# Design review of an antibody Fv against the ribonuclease 3 DRBM domain

The target was the double-stranded RNA-binding (DRBM) domain of ribonuclease 3 from Gloeobacter violaceus. Its site comprised neighbouring strands, the proline-rich loop joining them, and a second loop leading into a helix.

Target sequence: NHKSALQELTQKLAAGELPEYRLVDPGPPFRYEVWALGRLWGSGEGPSKKLAQQRAARGAYAALRS

Starting Fv: VH: QVQLVESGGGVVQPGRSLRLSCAASGFDSDLYTDHWVRQAPGKGLEWVALISYKRGNKYYADSVKGRFTISRDNSKNTVYLQVNTLRAEDTALYYCAREFFFMDGNILKYRDYWGQGTLVTVSS VL: QSVLTQPPSVSAAPGQMVTISCSGSSSIIEDSDMSWYQHLPGTAPKLLIYDNDERESGIPDRFSGSKSGTSVTLGITGLQTGDEADYYCGTWDVSLKASVFGGGTKLTVL

Predicted complex (target, then binder):
């Protein structure tokens, strides 16, 4: 679950900061951005808000690990 | 005071065309998608078409593809449904509806607004 | 045949409770945000529930939504005669690239 993995990573890196999920287009499909540490880290889209957020979290997780 | 007002319905013969309009006012978000939904006499709700604001994505129900066209004039804040080659089964009350969203901090808020409907009667 | 299946009617006495089901394939239900609408005769449809279980502003808590597996349920407790209406579930169907409504359920309060 990339949302959970992302949360653990941002808490480690930013002293408990949680990722912020922003809806940028309700579409369909929904498009979300994931923000943390004052920056955009990933985006994703999907047929539901949950899936769009998960896809955005996957990208943000990969970016934050690198 | 959010408002959606449909117009353009009427009684027409089969094969004719109408343009339905949905004038929007009072909305303060650009995160929205507009829909046309119809209800034929004695039937349930049938989704007809949508247009998204940001990307302008358009989708249609199979029953109307190739005959109906959804469009938007942003200068007038108005959504249109061009209904061509009308058939008796297109007789219905046509609603426009707006789904819109906004973020309040980390909380996503949602509103759903419907107009009063405009009646299309296709009669020979 | 609708891709979202609802019973055509349900009934119960005032003060009692009713549930209205909405079912479909896993690809429609699991990956989608489900909504419920109330449609009173002579009025526009009114959103009750969005995002599977969230009540719209102003909707009393005796209306509730839930989703489990491929099934979605609207629950109404403390039934009132004013609850007599048609009820529809709805969502975006990614395979059809279309919004879809269930066939509707007529609630009779008797």
């Amino acid at each position: 679950n990339h949302k959970s993995a992302l949360q653990e990573l941002t808490q480690k890196l930013a002293a408990g900061e949680l990722p912020e999920y922003r809806l940028v287009d309700p579409g369909p499909p929904f498009r979300y951005e994931v923000w943390a540490l004052g920056r955009l880290w990933g985006s994703g889209e999907g047929p539901s808000k949950k899936l769009a957020q998960q896809r955005a979290a996957r990208g943000a997780y990969a970016a934050l690990r690198s | 005071q959010v408002q959606l007002v449909e117009s353009g319905g009427g009684v027409v013969q089969p094969g004719r065309s109408l343009r339905l309009s949905c004038a929007a006012s009072g909305f303060d978000s650009d995160l929205y998608t507009d829909h046309w939904v119809r209800q034929a006499p004695g039937k349930g709700l049938e989704w007809v078409a949508l247009i998204s604001y940001k990307r302008g994505n358009k989708y249609y129900a199979d029953s109307v593809k190739g005959r109906f066209t959804i469009s938007r004039d942003n200068s007038k804040n108005t959504v249109y449904l061009q209904v061509n080659t009308l058939r008796a089964e297109d007789t219905a009350l046509y609603y426009c509806a707006r789904e819109f969203f906004f973020m309040d901090g980390n909380i996503l808020k949602y509103r759903d607004y419907w107009g009063q409907g405009t009646l299309v009667t296709v009669s020979s | 045949q609708s891709v979202l299946t609802q019973p055509p009617s349900v009934s119960a006495a005032p003060g009692q409770m009713v549930t209205i089901s909405c079912s479909g394939s896993s690809s429609i239900i699991e990956d989608s945000d489900m909504s419920w609408y109330q449609h009173l005769p002579g009025t526009a449809p009114k959103l009750l529930i969005y995002d599977n279980d969230e009540r719209e502003s102003g909707i009393p808590d005796r209306f509730s939504g839930s989703k489990s597996g491929t099934s979605v349920t609207l629950g109404i407790t403390g039934l009132q005669t004013g609850d007599e209406a048609d009820y529809y579930c709805g969502t975006w169907d990614v395979s059809l690239k279309a919004s879809v409504f269930g066939g509707g359920t007529k609630l009779t309060v008797l």

Residues are numbered sequentially along each chain, not by an antibody scheme. At the start, heavy-chain CDR-H1 and CDR-H2 lay along target V24 to P29, CDR-H3 covered target L23, P26, F30 and K49, and the light chain mainly faced target P47 to L51.

All structures were computed, and each outcome came from comparing modelled interfaces, with nothing measured. Every mutant was made from, and judged against, the best design so far, called the template.

Mutant 1. Light-chain D33→T was predicted to weaken binding and was dropped. In CDR-L1, the aspartate had rested against target S48 and K49, pairing with the lysine's charge and hydrogen-bonding to its backbone. Neutral, branched threonine may have fitted poorly there, but the mutant could not be placed reliably on the target.

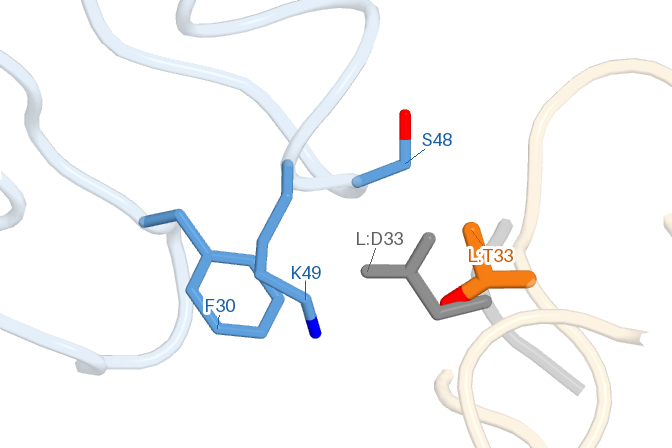
Light-chain D33→T is overlaid on the template's pose, with the old side chain gray, the new one orange and target F30, S48 and K49 blue. Here and below, any dashes link polar atoms that lie close in one sampled model; some don't hold up in repeat predictions, and the text doesn't count them.

Mutant 2. Heavy-chain F101→S + light-chain S32→N also weakened predicted binding, so the template stood. The CDR-H3 phenylalanine had packed against target L23, P26, F30 and K49, whereas light-chain S32 only grazed target S48. Removing a ring from that largely nonpolar patch was the likelier cause, though the mutations were not separated and no dependable pose emerged.

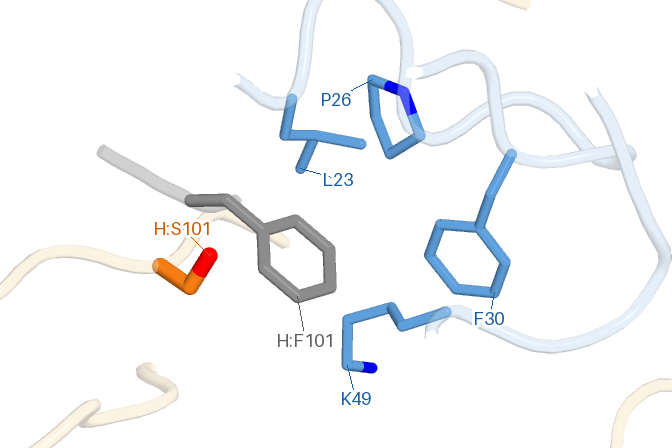
Heavy-chain F101→S is overlaid on the template's pose beside target L23, P26, F30 and K49.

Mutant 3. With heavy-chain G105→V + light-chain D33→W, binding was predicted to weaken, and neither mutation was kept. The CDR-H3 glycine had made no consistent contact, while the aspartate had held target S48 and K49. Tryptophan may have been too bulky, or valine may have strained the loop; the mutant's uncertain placement left this open.

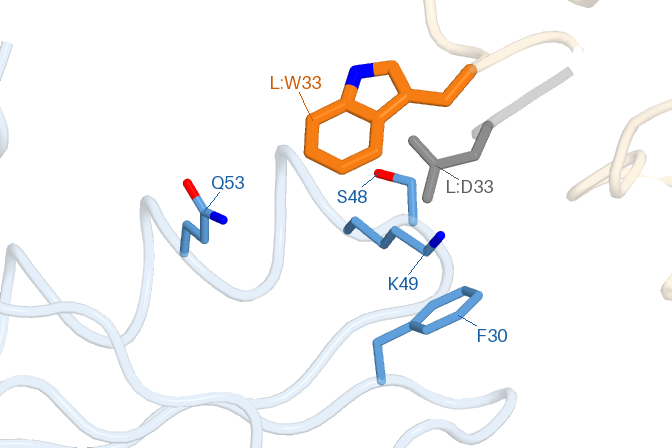
Light-chain D33→W is shown with target F30, S48, K49 and Q53.

Mutant 4. Heavy-chain M103→Y was predicted to strengthen binding greatly, and the mutant became the template. Methionine in CDR-H3 had only brushed target Y21 and L23, but tyrosine hydrogen-bonded to the L23 backbone. Heavy-chain R55 also gained a backbone hydrogen bond to target D25. The gain belonged to this mutation alone, plausibly because tyrosine gave the exposed strand backbone a polar partner.

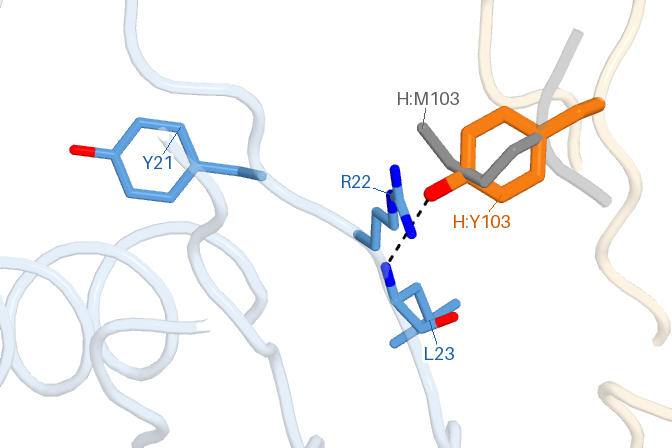
Heavy-chain M103→Y is shown beside target Y21, R22 and L23.

Mutant 5. Light-chain D31→V + S32→G left predicted binding about the same and was not adopted. Valine packed against target P47 where aspartate had met L51, and glycine gave up the serine's faint contact with target P47 and S48. Heavy-chain R55 lost its backbone hydrogen bond to target D25, suggesting that this bond was dispensable.

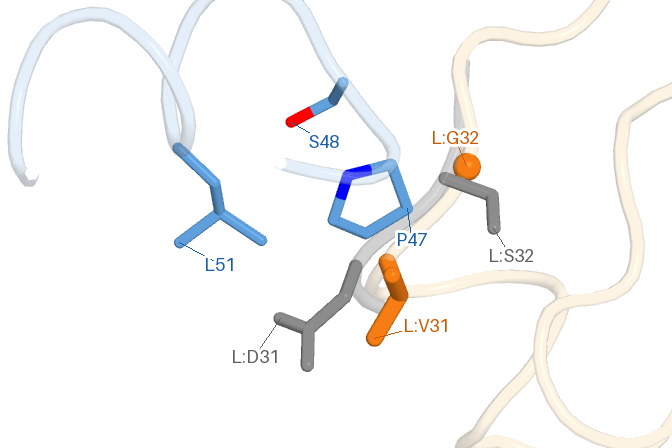
Light-chain D31→V + S32→G is shown with target P47, S48 and L51.

Mutant 6. Heavy-chain Y53→S + light-chain V94→I strengthened predicted binding, and both mutations were carried forward. Neither residue at the CDR-H2 position engaged the target steadily, and the CDR-L3 isoleucine merely skimmed target P47, against which valine had packed. The contacts did not explain the gain.

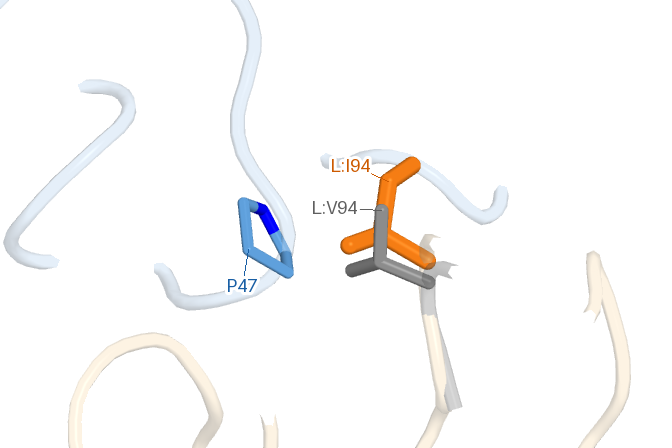
Light-chain V94→I is shown next to target P47.

Mutant 7. For heavy-chain Y32→R + Y103→L, the prediction was much weaker binding, and the template was retained. Heavy-chain Y32 had scarcely reached target P26, while Y103 had bonded to the target L23 backbone, which a leucine side chain cannot do. That loss was a plausible cause, but the mutant had no reliable pose, and the new CDR-H1 charge could have contributed.

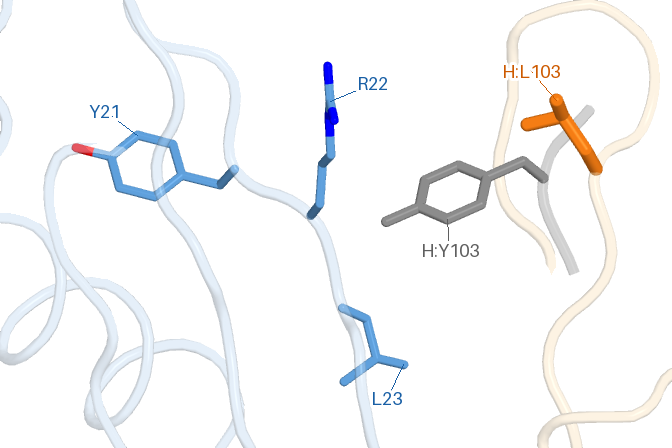
Heavy-chain Y103→L is overlaid on the template's pose near target Y21, R22 and L23.

Mutant 8. Heavy-chain Y110→E + light-chain W92→F was predicted to strengthen binding and gave the next template. Glutamate brought a previously unengaged CDR-H3 position into a salt bridge with target K49. In CDR-L3, the smaller ring kept target P28 but released P47, against which light-chain I94 now packed. Light-chain D51 gained packing with target K49, while light-chain D33 lost its salt bridge to that lysine and light-chain D31 its backbone hydrogen bonding to target S48. The rearranged acids may have suited the lysine better, but neither mutation was tested alone.

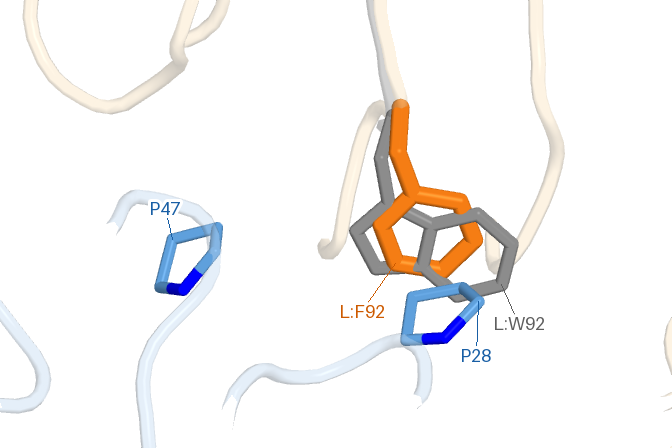
Light-chain W92→F is shown with target P28 and P47.

Mutant 9. Light-chain S32→N + D33→Q made little difference to predicted binding, so the template stayed. Glutamine preserved the contact with target S48 and the hydrogen bond to the K49 backbone, and added packing against K49. Asparagine remained peripheral, and light-chain D31 lost target L51. A charge at light-chain position 33 seemed unnecessary in this template.

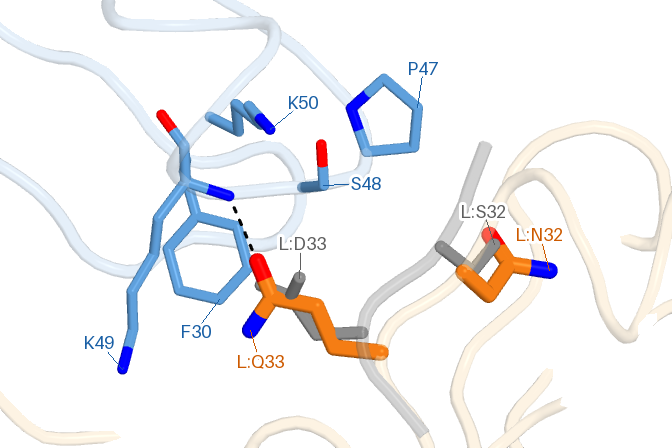
Light-chain S32→N + D33→Q is shown with target F30 and P47 to K50.

Mutant 10. Heavy-chain R55→F + F101→V was predicted to weaken binding sharply and was discarded. At CDR-H2 position 55, phenylalanine lay against target D25 and R31 but forfeited the arginine's salt bridges to D25 and E45 and its hydrogen bond to the P29 backbone. Valine at 101 reached target L23 and P26 but no longer F30 or K49. Lost charge pairing, thinner packing or both could have been responsible.

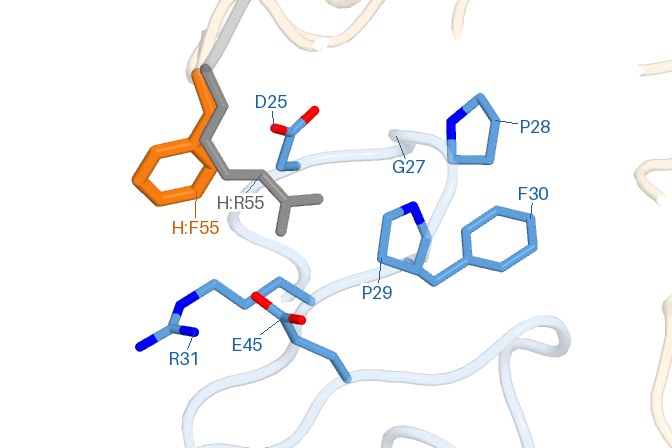
Heavy-chain R55→F is shown among target residues including D25, P29, R31 and E45.

Mutant 11. After heavy-chain R55→K + light-chain I94→L, predicted binding was essentially unchanged, and neither mutation was adopted. Lysine kept the salt bridge to target E45, lost D25 and P29, and sat near the like charge of target R31. Leucine met target P47 as isoleucine had. A positive charge reaching E45 may therefore have sufficed.

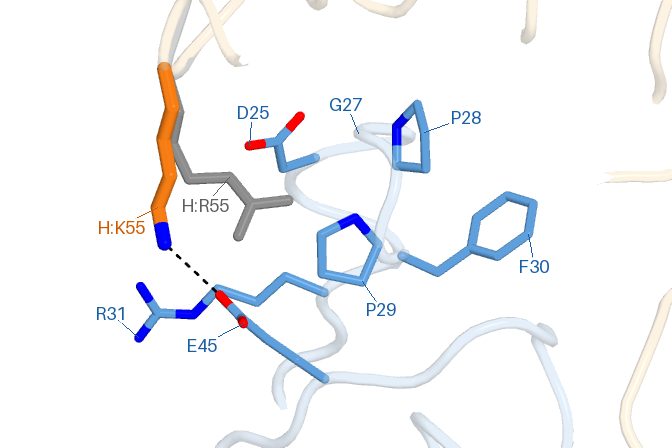
Heavy-chain R55→K is shown with target residues including D25, P29, R31 and E45.

Mutant 12. Heavy-chain S52→T had no clear effect on predicted binding and was not kept. With its extra methyl, this CDR-H2 residue spread from target G27 onto P26 and P28, and heavy-chain Y59 gained a hydrogen bond to the P28 backbone. Among other shifts, heavy-chain L31 and K54 lost their packing against target V24 and D25, respectively. Gains and losses apparently cancelled.

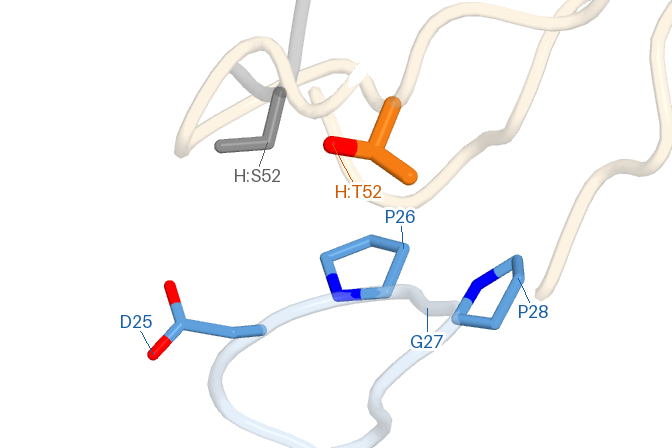
Heavy-chain S52→T is shown along target D25 to P28.

Mutant 13. Heavy-chain N106→G was predicted neither to strengthen nor to weaken binding appreciably, leaving the template in place. This CDR-H3 position made no lasting target contact before or after, which probably explained its tolerance.

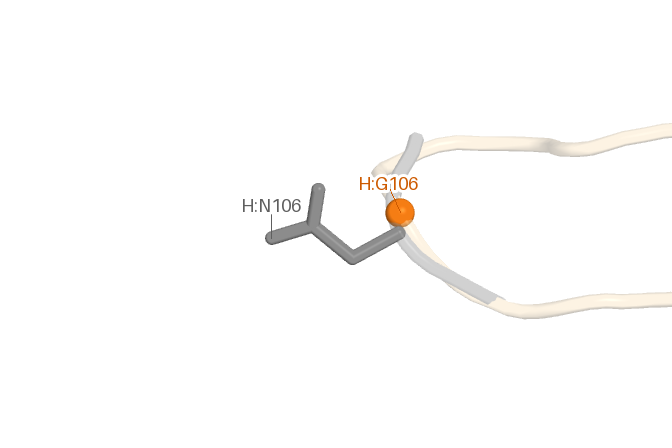
Heavy-chain N106→G is shown with no target residue close enough to draw.

Mutant 14. Heavy-chain Y103→W + L108→D held predicted binding roughly level and was not carried forward. Tryptophan lost the hydrogen bond to the target L23 backbone. Leucine had packed against target L23 and K49; aspartate kept L23, packed against and hydrogen-bonded to target Y32, and made a backbone hydrogen bond with K49. These polar contacts may have offset the loss of tyrosine.

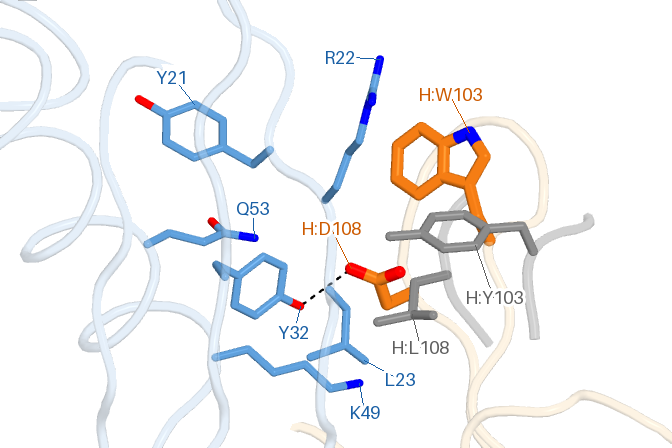
Heavy-chain Y103→W + L108→D is shown with target residues including L23, Y32 and K49.

Mutant 15. Heavy-chain Y32→S + light-chain S32→A left predicted binding much as it was, and the template stood. The new residues only grazed target P26 and S48, respectively, much like the old. Hydrogen bonds appeared between heavy-chain Y59 and target P28 and between light-chain D31 and target S48, without evident benefit.

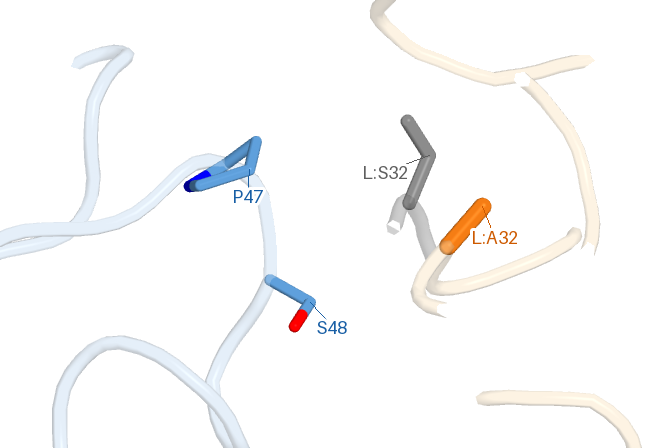
Light-chain S32→A is shown beside target P47 and S48.

The best design overall was mutant 8, carrying heavy-chain Y53→S + M103→Y + Y110→E and light-chain W92→F + V94→I. It was predicted to bind far more strongly than the starting Fv, with moderate confidence in the modelled interface.

Final Fv: VH: QVQLVESGGGVVQPGRSLRLSCAASGFDSDLYTDHWVRQAPGKGLEWVALISSKRGNKYYADSVKGRFTISRDNSKNTVYLQVNTLRAEDTALYYCAREFFFYDGNILKERDYWGQGTLVTVSS VL: QSVLTQPPSVSAAPGQMVTISCSGSSSIIEDSDMSWYQHLPGTAPKLLIYDNDERESGIPDRFSGSKSGTSVTLGITGLQTGDEADYYCGTFDISLKASVFGGGTKLTVL

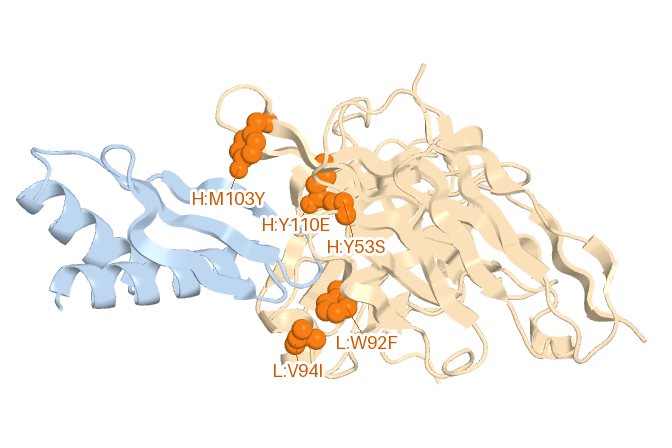
The final complex is shown with the target pale blue, the binder pale orange and side chains that differ from the start as orange spheres.

For this target, the predictions favored a large nonpolar ring at heavy-chain 101, covering target L23, P26, F30 and K49, and tyrosine at heavy-chain 103, bonding to the L23 backbone. The tyrosine was the only gain traced to a single mutation. They also favored complementary charges: arginine or lysine at heavy-chain 55 near target E45, and acids at heavy-chain 110 and light-chain 51 around target K49. In the best model, heavy-chain T33 and N57 hydrogen-bonded to the backbone of the proline-rich loop, heavy-chain L50 and Y59 and light-chain F92 covered target P28, and an aliphatic residue at light-chain 94 met target P47.

The predictions accepted aspartate or glutamine at light-chain 33 but disfavored threonine. On the less direct evidence of paired mutations, they also argued against tryptophan there, small side chains at heavy-chain 101, leucine at heavy-chain 103 and loss of the positive charge at heavy-chain 55.